Engineer: Which surface of this Streptomyces DUF6197 family protein does our minibinder cover? Here are the sequences.

Target: MTTRLDEAAVAYEVNTAHIPTEPVNLSDLITGPLDTGPAPMPDLYPTPVAALLQRAHHQLLTGGWCKDALVDEDGARCMLGAIRAETRGDSGLEAAAAAVLLDAVRRRFGDHIESVPSFNDAHGSGRVPTRMVEQAAQLADTRGL

Starting binder: SEIKEAALAFANIFGPKSSRGFDKEVMEAFFSQNGVDAKSFVSSFKSAKDFEKYIKEAKKENQ

Folding the sequences together gives this model.
């Protein structure tokens, strides 16, 4: 394959070669289910895509997860639906966040994953999809996004 | 060719089969962020199914 997906996927406001040098272990800032309520947002990552993905993770925890729809009749959302709700119409931020999310998913589950919606819909519960949005936030933070 | 590659990359993230993944504003933003000015190209798709058809043909050309 001659297409460079990582360059296409991370073009949103980024020097994508730069990873923050903060002494951060991937597990140090985002561990456990600390964000289970509709509380004020926790300390956000400092960069736009990472912060957006952290908010989307919070939305999935508090509003619930669904498959086969952006939002269901109970207000639960799929991974893309949570991202879209948190971008509030910033289409560039949505595109960048979805690209990082797919990259995080593929790092964990392999390159055979077809897309964000198909990954989301392959699960019987929100546990893995919700965890992957959290891990995508960590990845975005590591990349300075 | 740049437009085709960007469209394949977009579909690889958002899924060409799901109407949920098809959003012209998001697609335009994705293309712009990747240095591809394709507003008329994006405007030409009448539906998610129209885009899915394009992606199927583009994938065949790459194989």
């Amino acid at each position: 394959m001659t297409t460079r997906l990582d360059e296409a996927a991370v073009a949103y406001e980024v020097n994508t070669a730069h990873i923050p040098t903060e002494p951060v272990n991937l597990s140090d800032l985002i561990t456990g289910p600390l964000d289970t309520g509709p509380a004020p947002m926790p300390d956000l990552y400092p960069t736009p895509v990472a912060a957006l993905l952290q908010r989307a993770h919070h939305q999935l925890l508090t509003g619930g997860w669904c498959k086969d729809a952006l939002v269901d009749e109970d207000g639960a959302r799929c991974m893309l639906g949570a991202i879209r709700a948190e971008t509030r119409g910033d289409s560039g931020l949505e595109a960048a966040a979805a690209a990082v999310l797919l990259d995080a998913v593929r790092r964990r589950f392999g390159d055979h994953i077809e897309s964000v919606p198909s990954f989301n819909d392959a699960h019987g519960s929100g546990r893995v999809p919700t965890r992957m949005v959290e891990q995508a936030a960590q990845l975005a933070d590591t990349r300075g996004l | 060719s740049e437009i085709k590659e960007a469209a394949l990359a977009f579909a690889n993230i958002f899924g060409p089969k799901s109407s949920r993944g098809f959003d012209k504003e998001v697609m335009e933003a994705f293309f712009s962020q990747n240095g591809v000015d394709a507003k008329s190209f994006v405007s030409s798709f009448k539906s998610a199914k129209d885009f899915e058809k394009y992606i199927k043909e583009a994938k065949k050309e790459n194989q």

Analyst: It covers a helical patch and the loops beside it. All structures and binding outcomes here come from computation, not experiment. The binder's first helix sets I13 and F14 against a nonpolar area formed by the target's L80, A98, A99 and L102. Its loop residue R20 reaches target D121, and its second helix lies along target S91 to A95. Residues numbered 68 and above are always the target's; lower numbers are the binder's.

Engineer: What happens in the first step, with F14->V and R20->Y?

Analyst: The modelled interface deteriorates. F14 packs against L80 and A98, whereas the smaller valine only grazes the target. Tyrosine keeps R20's packing on D68, A69 and L70 and adds P117, but the salt bridge to D121 becomes a hydrogen bond. Either substitution could be responsible.

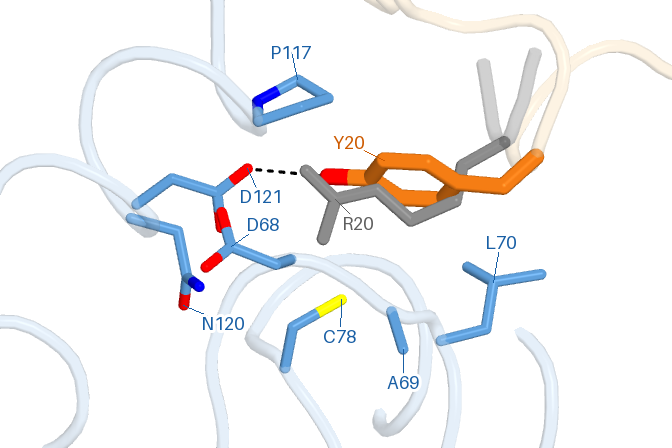
R20->Y near target D68, A69, L70 and D121, with the old side chain gray, the new one orange and target residues blue. These views use one predicted model apiece and draw its polar contacts as dashes; some don't hold up in repeat predictions, and the text doesn't count them.

Engineer: And F14->P with V26->N?

Analyst: Computed binding drops sharply, and the binder has no reliable placement. Proline removes the ring and may distort the first helix, while asparagine puts a polar group where V26 rests against S91, E94 and A95. Their effects cannot be separated.

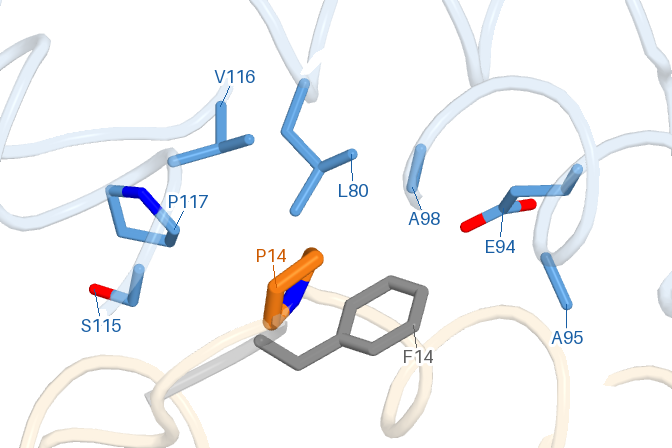
F14->P beside target L80, A95 and A98.

Engineer: What about F14->D alone?

Analyst: It is predicted to be deleterious. Aspartate only brushes L80 and P117, and I13 loses its backbone hydrogen bond with V116. New polar contacts elsewhere, including a K59 salt bridge to E114, apparently cannot replace the ring's nonpolar packing.

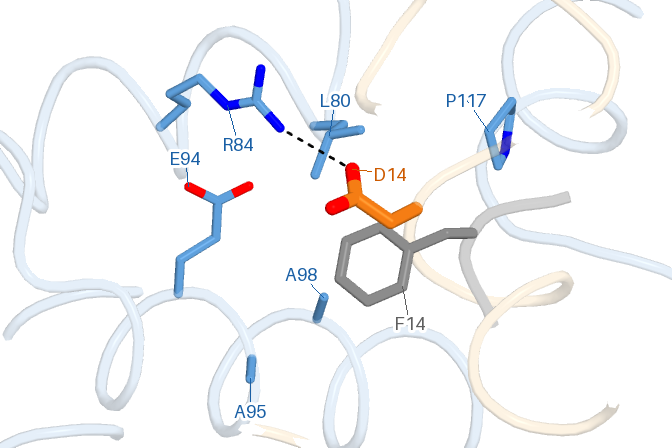
F14->D near target L80, A98 and P117.

Engineer: How does A29->I fare in the second helix?

Analyst: It ranks far lower, with no dependable bound arrangement. A29 sits against S91, so I infer that there is too little room for a bulky, branched side chain.

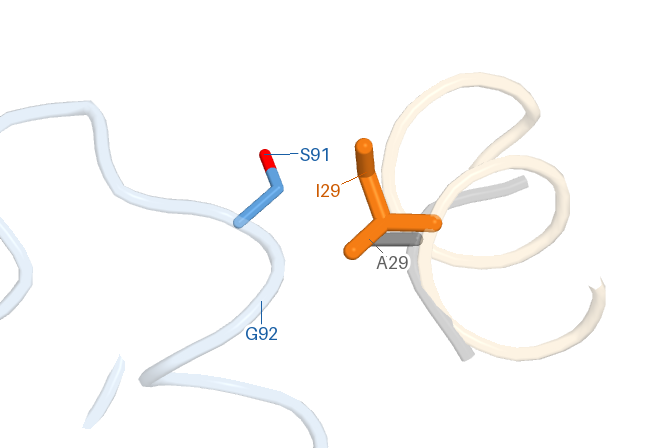
A29->I beside target S91 and G92.

Engineer: What does E25->K do in that same helix?

Analyst: Computed binding goes up, making this the best design so far. Both side chains make only glancing contact with S91. Reversing the charge might suit a surface carrying acidic residues such as E94, but no new salt bridge supports that idea.

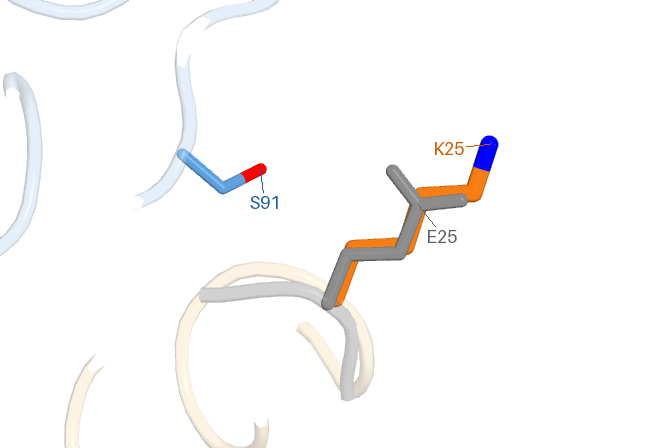
E25->K near target S91.

Engineer: What about N12->R together with E57->K?

Analyst: The modelled interface improves, and both carry forward. The contacts do not explain it: N12's hydrogen bond to R106 gives way to an arginine near that same positive residue, and D23 loses its salt bridge to R84. Position 57, in the fourth helix, has no lasting contact either way.

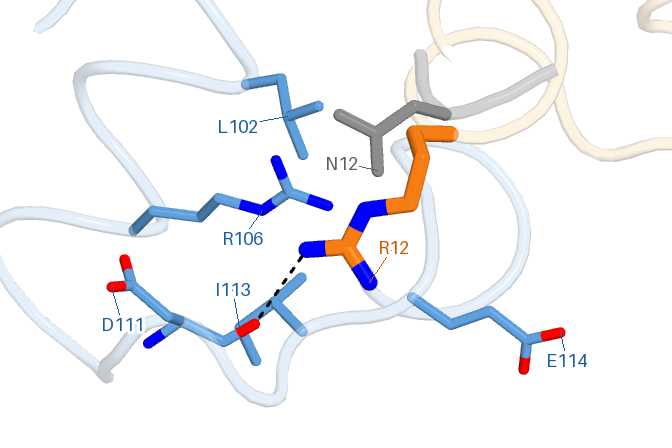
N12->R near target R106, D111 and E114.

Engineer: Next come E2->P, A6->I and A9->K, all in the first helix.

Analyst: The combination is predicted to be beneficial and becomes the best design so far. None of these positions touches the target consistently, before or after. An effect on the binder's fold or charge is possible, but no single substitution can take the credit.

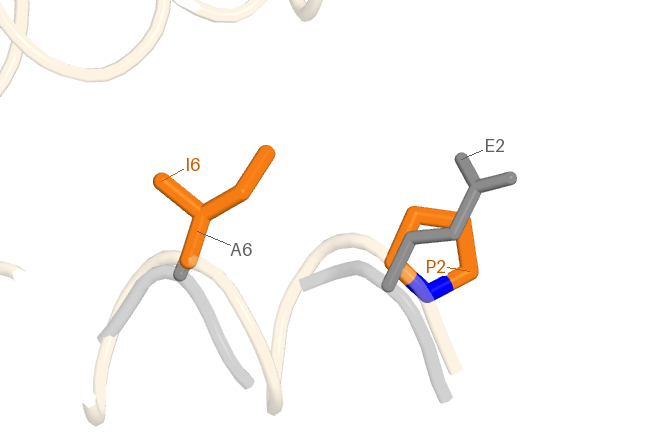
E2->P and A6->I, with no target residue close enough to draw.

Engineer: What happens with R20->L in the loop?

Analyst: This is expected to be a much weaker binder. Leucine retains packing on A69 and L70 and the backbone hydrogen bond that R20 by now makes to R84. It loses the D68 contact and the D121 salt bridge, suggesting that arginine's reach and charge matter beside these aspartates.

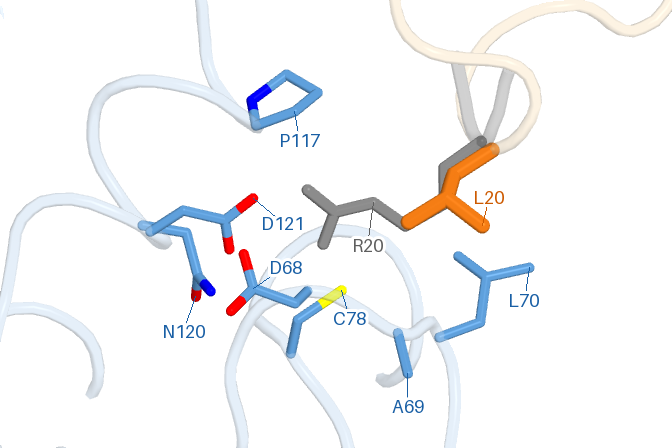
R20->L near target D68, A69, L70 and D121.

Engineer: And A11->L in the first helix?

Analyst: It ranks much lower. Either residue only skims E114 and S115, though binder S18 loses its packing on P117. The larger side chain may shift the neighboring loop, but the contacts leave the size of the drop unexplained.

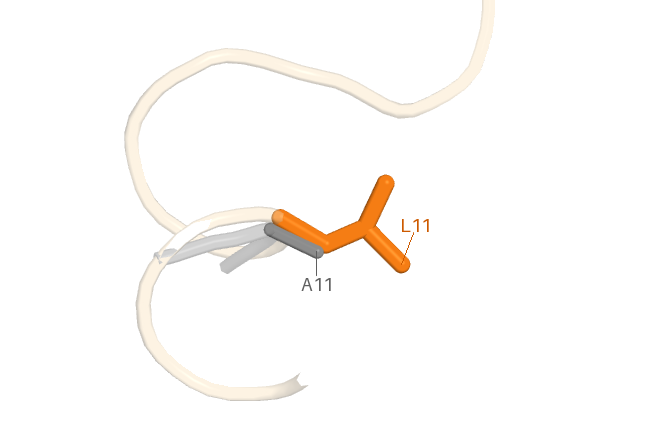
A11->L, with no target residue near enough to show.

Engineer: How does F14->L compare?

Analyst: The modelled interface deteriorates badly. Leucine gives up the packing on L80 and A98 and merely brushes P117. S18 also leaves P117, while R12 gains a hydrogen bond to the I113 backbone. Being hydrophobic seems insufficient here without the ring's size and shape.

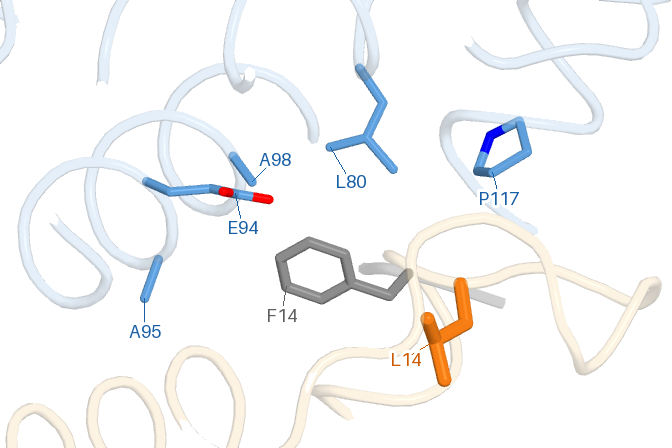
F14->L near target L80, A98 and P117.

Engineer: What about I13->M, V26->K and A29->L together?

Analyst: Computed binding falls steeply, leaving no trustworthy placement. I13 normally nestles against A98, A99 and L102, while V26 and A29 fit against the helix bearing S91. Longer side chains could crowd either area, and I cannot single one out.

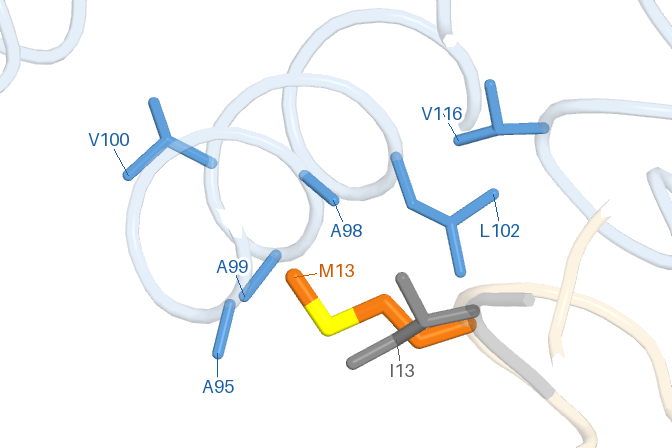
I13->M laid onto the earlier design's pose, near target A98, A99 and L102.

Engineer: And I13->D with D23->W?

Analyst: The pair is predicted to be strongly deleterious, and the binder's position is uncertain. Aspartate would bring charge into I13's nonpolar site, while tryptophan adds bulk to a loop position that only grazes R84 at this stage. Either could contribute.

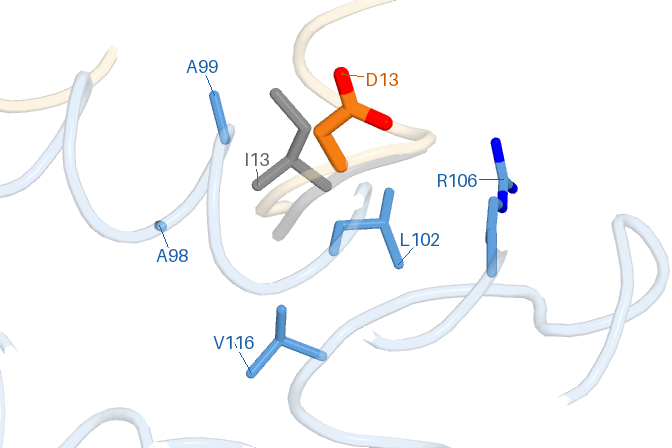
I13->D overlaid on the earlier design's pose, beside target A98, A99 and L102.

Engineer: What does F10->Y do in the first helix?

Analyst: It is predicted to be neutral and is not kept. Neither ring has a persistent target contact, so the added hydroxyl seems to matter little. Q33 gains packing on G92 without an evident benefit.

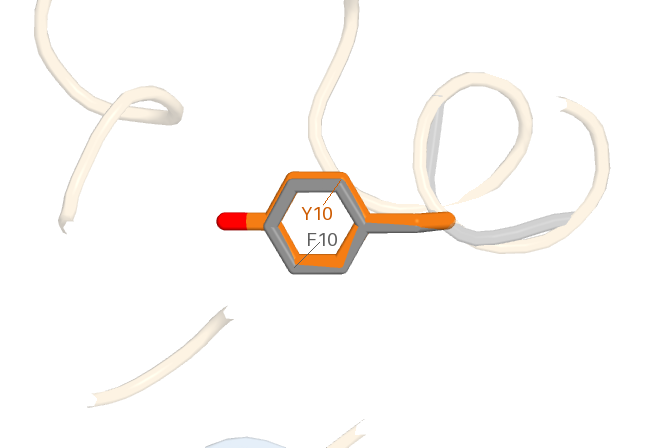
F10->Y, with no target residue within drawing range.

Engineer: How about F14->R?

Analyst: It ranks far below the best design so far. Arginine packs on L80 and forms a salt bridge with E94, but loses A98 and approaches the positive R84. Backbone hydrogen bonds also rearrange, with R12 replacing I13 at V116 and R20 losing R84. A salt bridge appears a poor trade for the ring's fit.

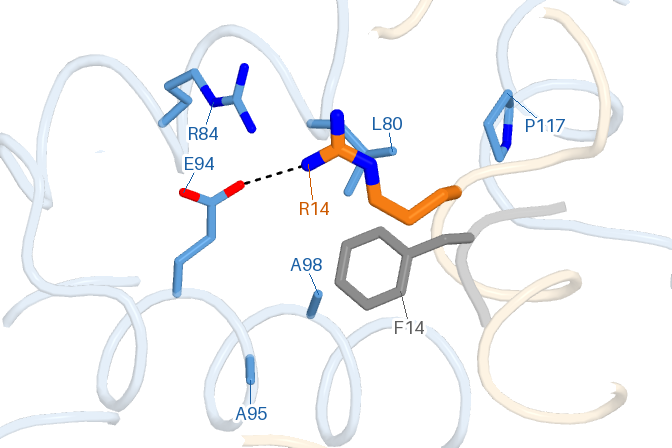
F14->R among target L80, R84, E94 and A98.

Engineer: What comes of R12->Y and K25->Y?

Analyst: Computed binding goes down a long way. Y12 no longer puts a like charge beside R106, but only skims L102, E114 and S115; Y25 grazes S91 as lysine does. Losing positive charge may matter, though the contacts give no clear explanation.

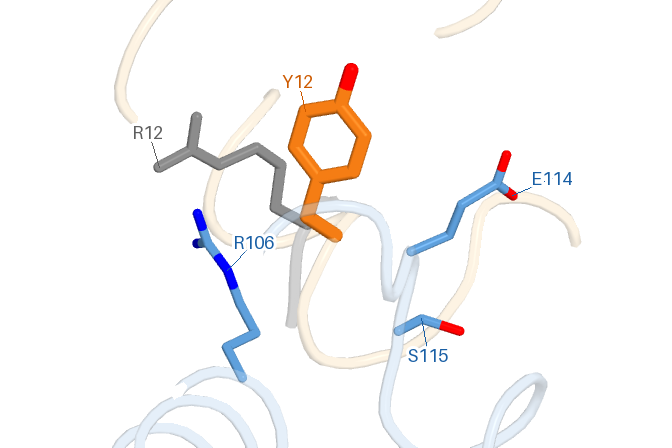
R12->Y near target R106, E114 and S115.

Engineer: And V26->I with Q33->V, both in the second helix?

Analyst: The variant is expected to be a far weaker binder, with no convincing docked arrangement. Isoleucine adds bulk where valine meets S91, E94 and A95, while valine at 33 cannot make glutamine's hydrogen bond to the G92 backbone. The blame could lie with either.

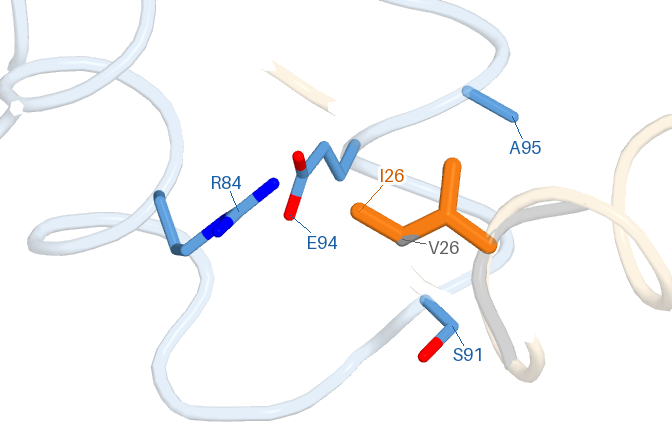
V26->I laid onto the earlier design's pose, beside target S91, E94 and A95.

Engineer: What about F10->Y paired with P16->A in the loop?

Analyst: The modelled interface improves, and both are kept. Neither position holds a steady target contact, but F14 adds packing on A95 while S18 loses P117. Since F10->Y alone is predicted to be neutral, the gain points to P16->A or the pairing. Removing proline may let the loop seat F14 better.

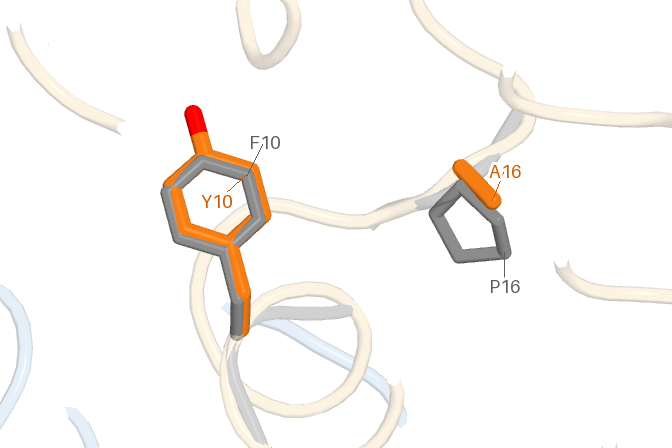
P16->A and F10->Y, with no target residue close enough to appear.

Engineer: How do R20->A, A29->D and Q33->N fare?

Analyst: They rank much lower, and no reliable complex emerges. Alanine cannot form the D121 salt bridge, aspartate brings charge against S91, and the shorter asparagine may not reach G92. Any of these could be costly.

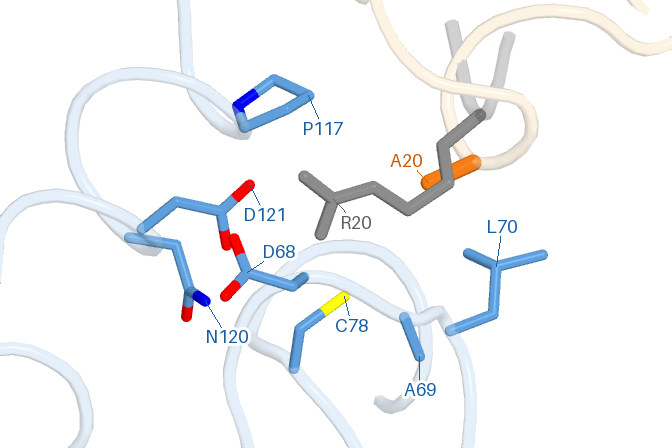
R20->A near target D68, L70 and D121.

Engineer: And R12->I, G15->S and V26->Q?

Analyst: Together they are predicted to be highly deleterious, with the binding position unresolved. Isoleucine cannot make the hydrogen bond R12 now donates to the D111 backbone. Serine may restrict the loop where G15 brushes S115, and glutamine is longer and more polar than V26. Their contributions remain entangled.

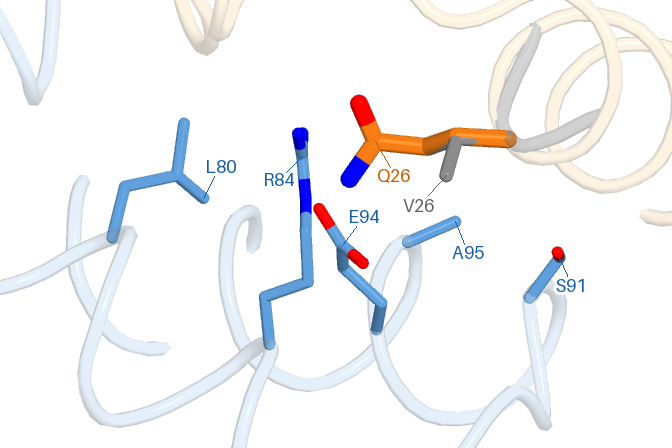
V26->Q overlaid on the earlier design's pose, near target S91, E94 and A95.

Engineer: Which design is best overall?

Analyst: The one carrying E2->P, A6->I, A9->K, F10->Y, N12->R, P16->A, E25->K and E57->K. It ranks far above the start, and its predicted interface is confident.

Final binder: SPIKEIALKYARIFGAKSSRGFDKKVMEAFFSQNGVDAKSFVSSFKSAKDFEKYIKKAKKENQ

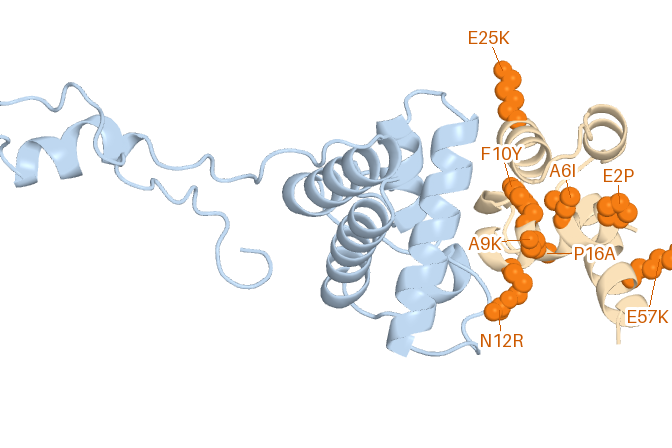
The whole final complex, with the target pale blue, the binder pale orange and side chains that differ from the start as orange spheres.

Engineer: So what does this target want from a binder?

Analyst: The predictions favor a nonpolar center with polar contacts around it. F14 supplies an aromatic ring against L80, A95 and A98, while I13 packs on A98, A99 and L102 and pairs its backbone with V116. R20 supplies a long, positive side chain for D121, and D23 again forms a salt bridge with R84. Along the second helix, compact V26 and A29 lie against the target, F30 covers A95 and Q33 hydrogen bonds to the G92 backbone.

The predicted gains come from outside that core, often with added positive charge, as in K25 and the grouped changes that bring R12 and K57. The predictions argue against smaller or charged residues at 14, losing arginine at 20, and extra bulk at 11 or 29. Keeping I13, V26 and Q33 also looks prudent, though they change only in combinations.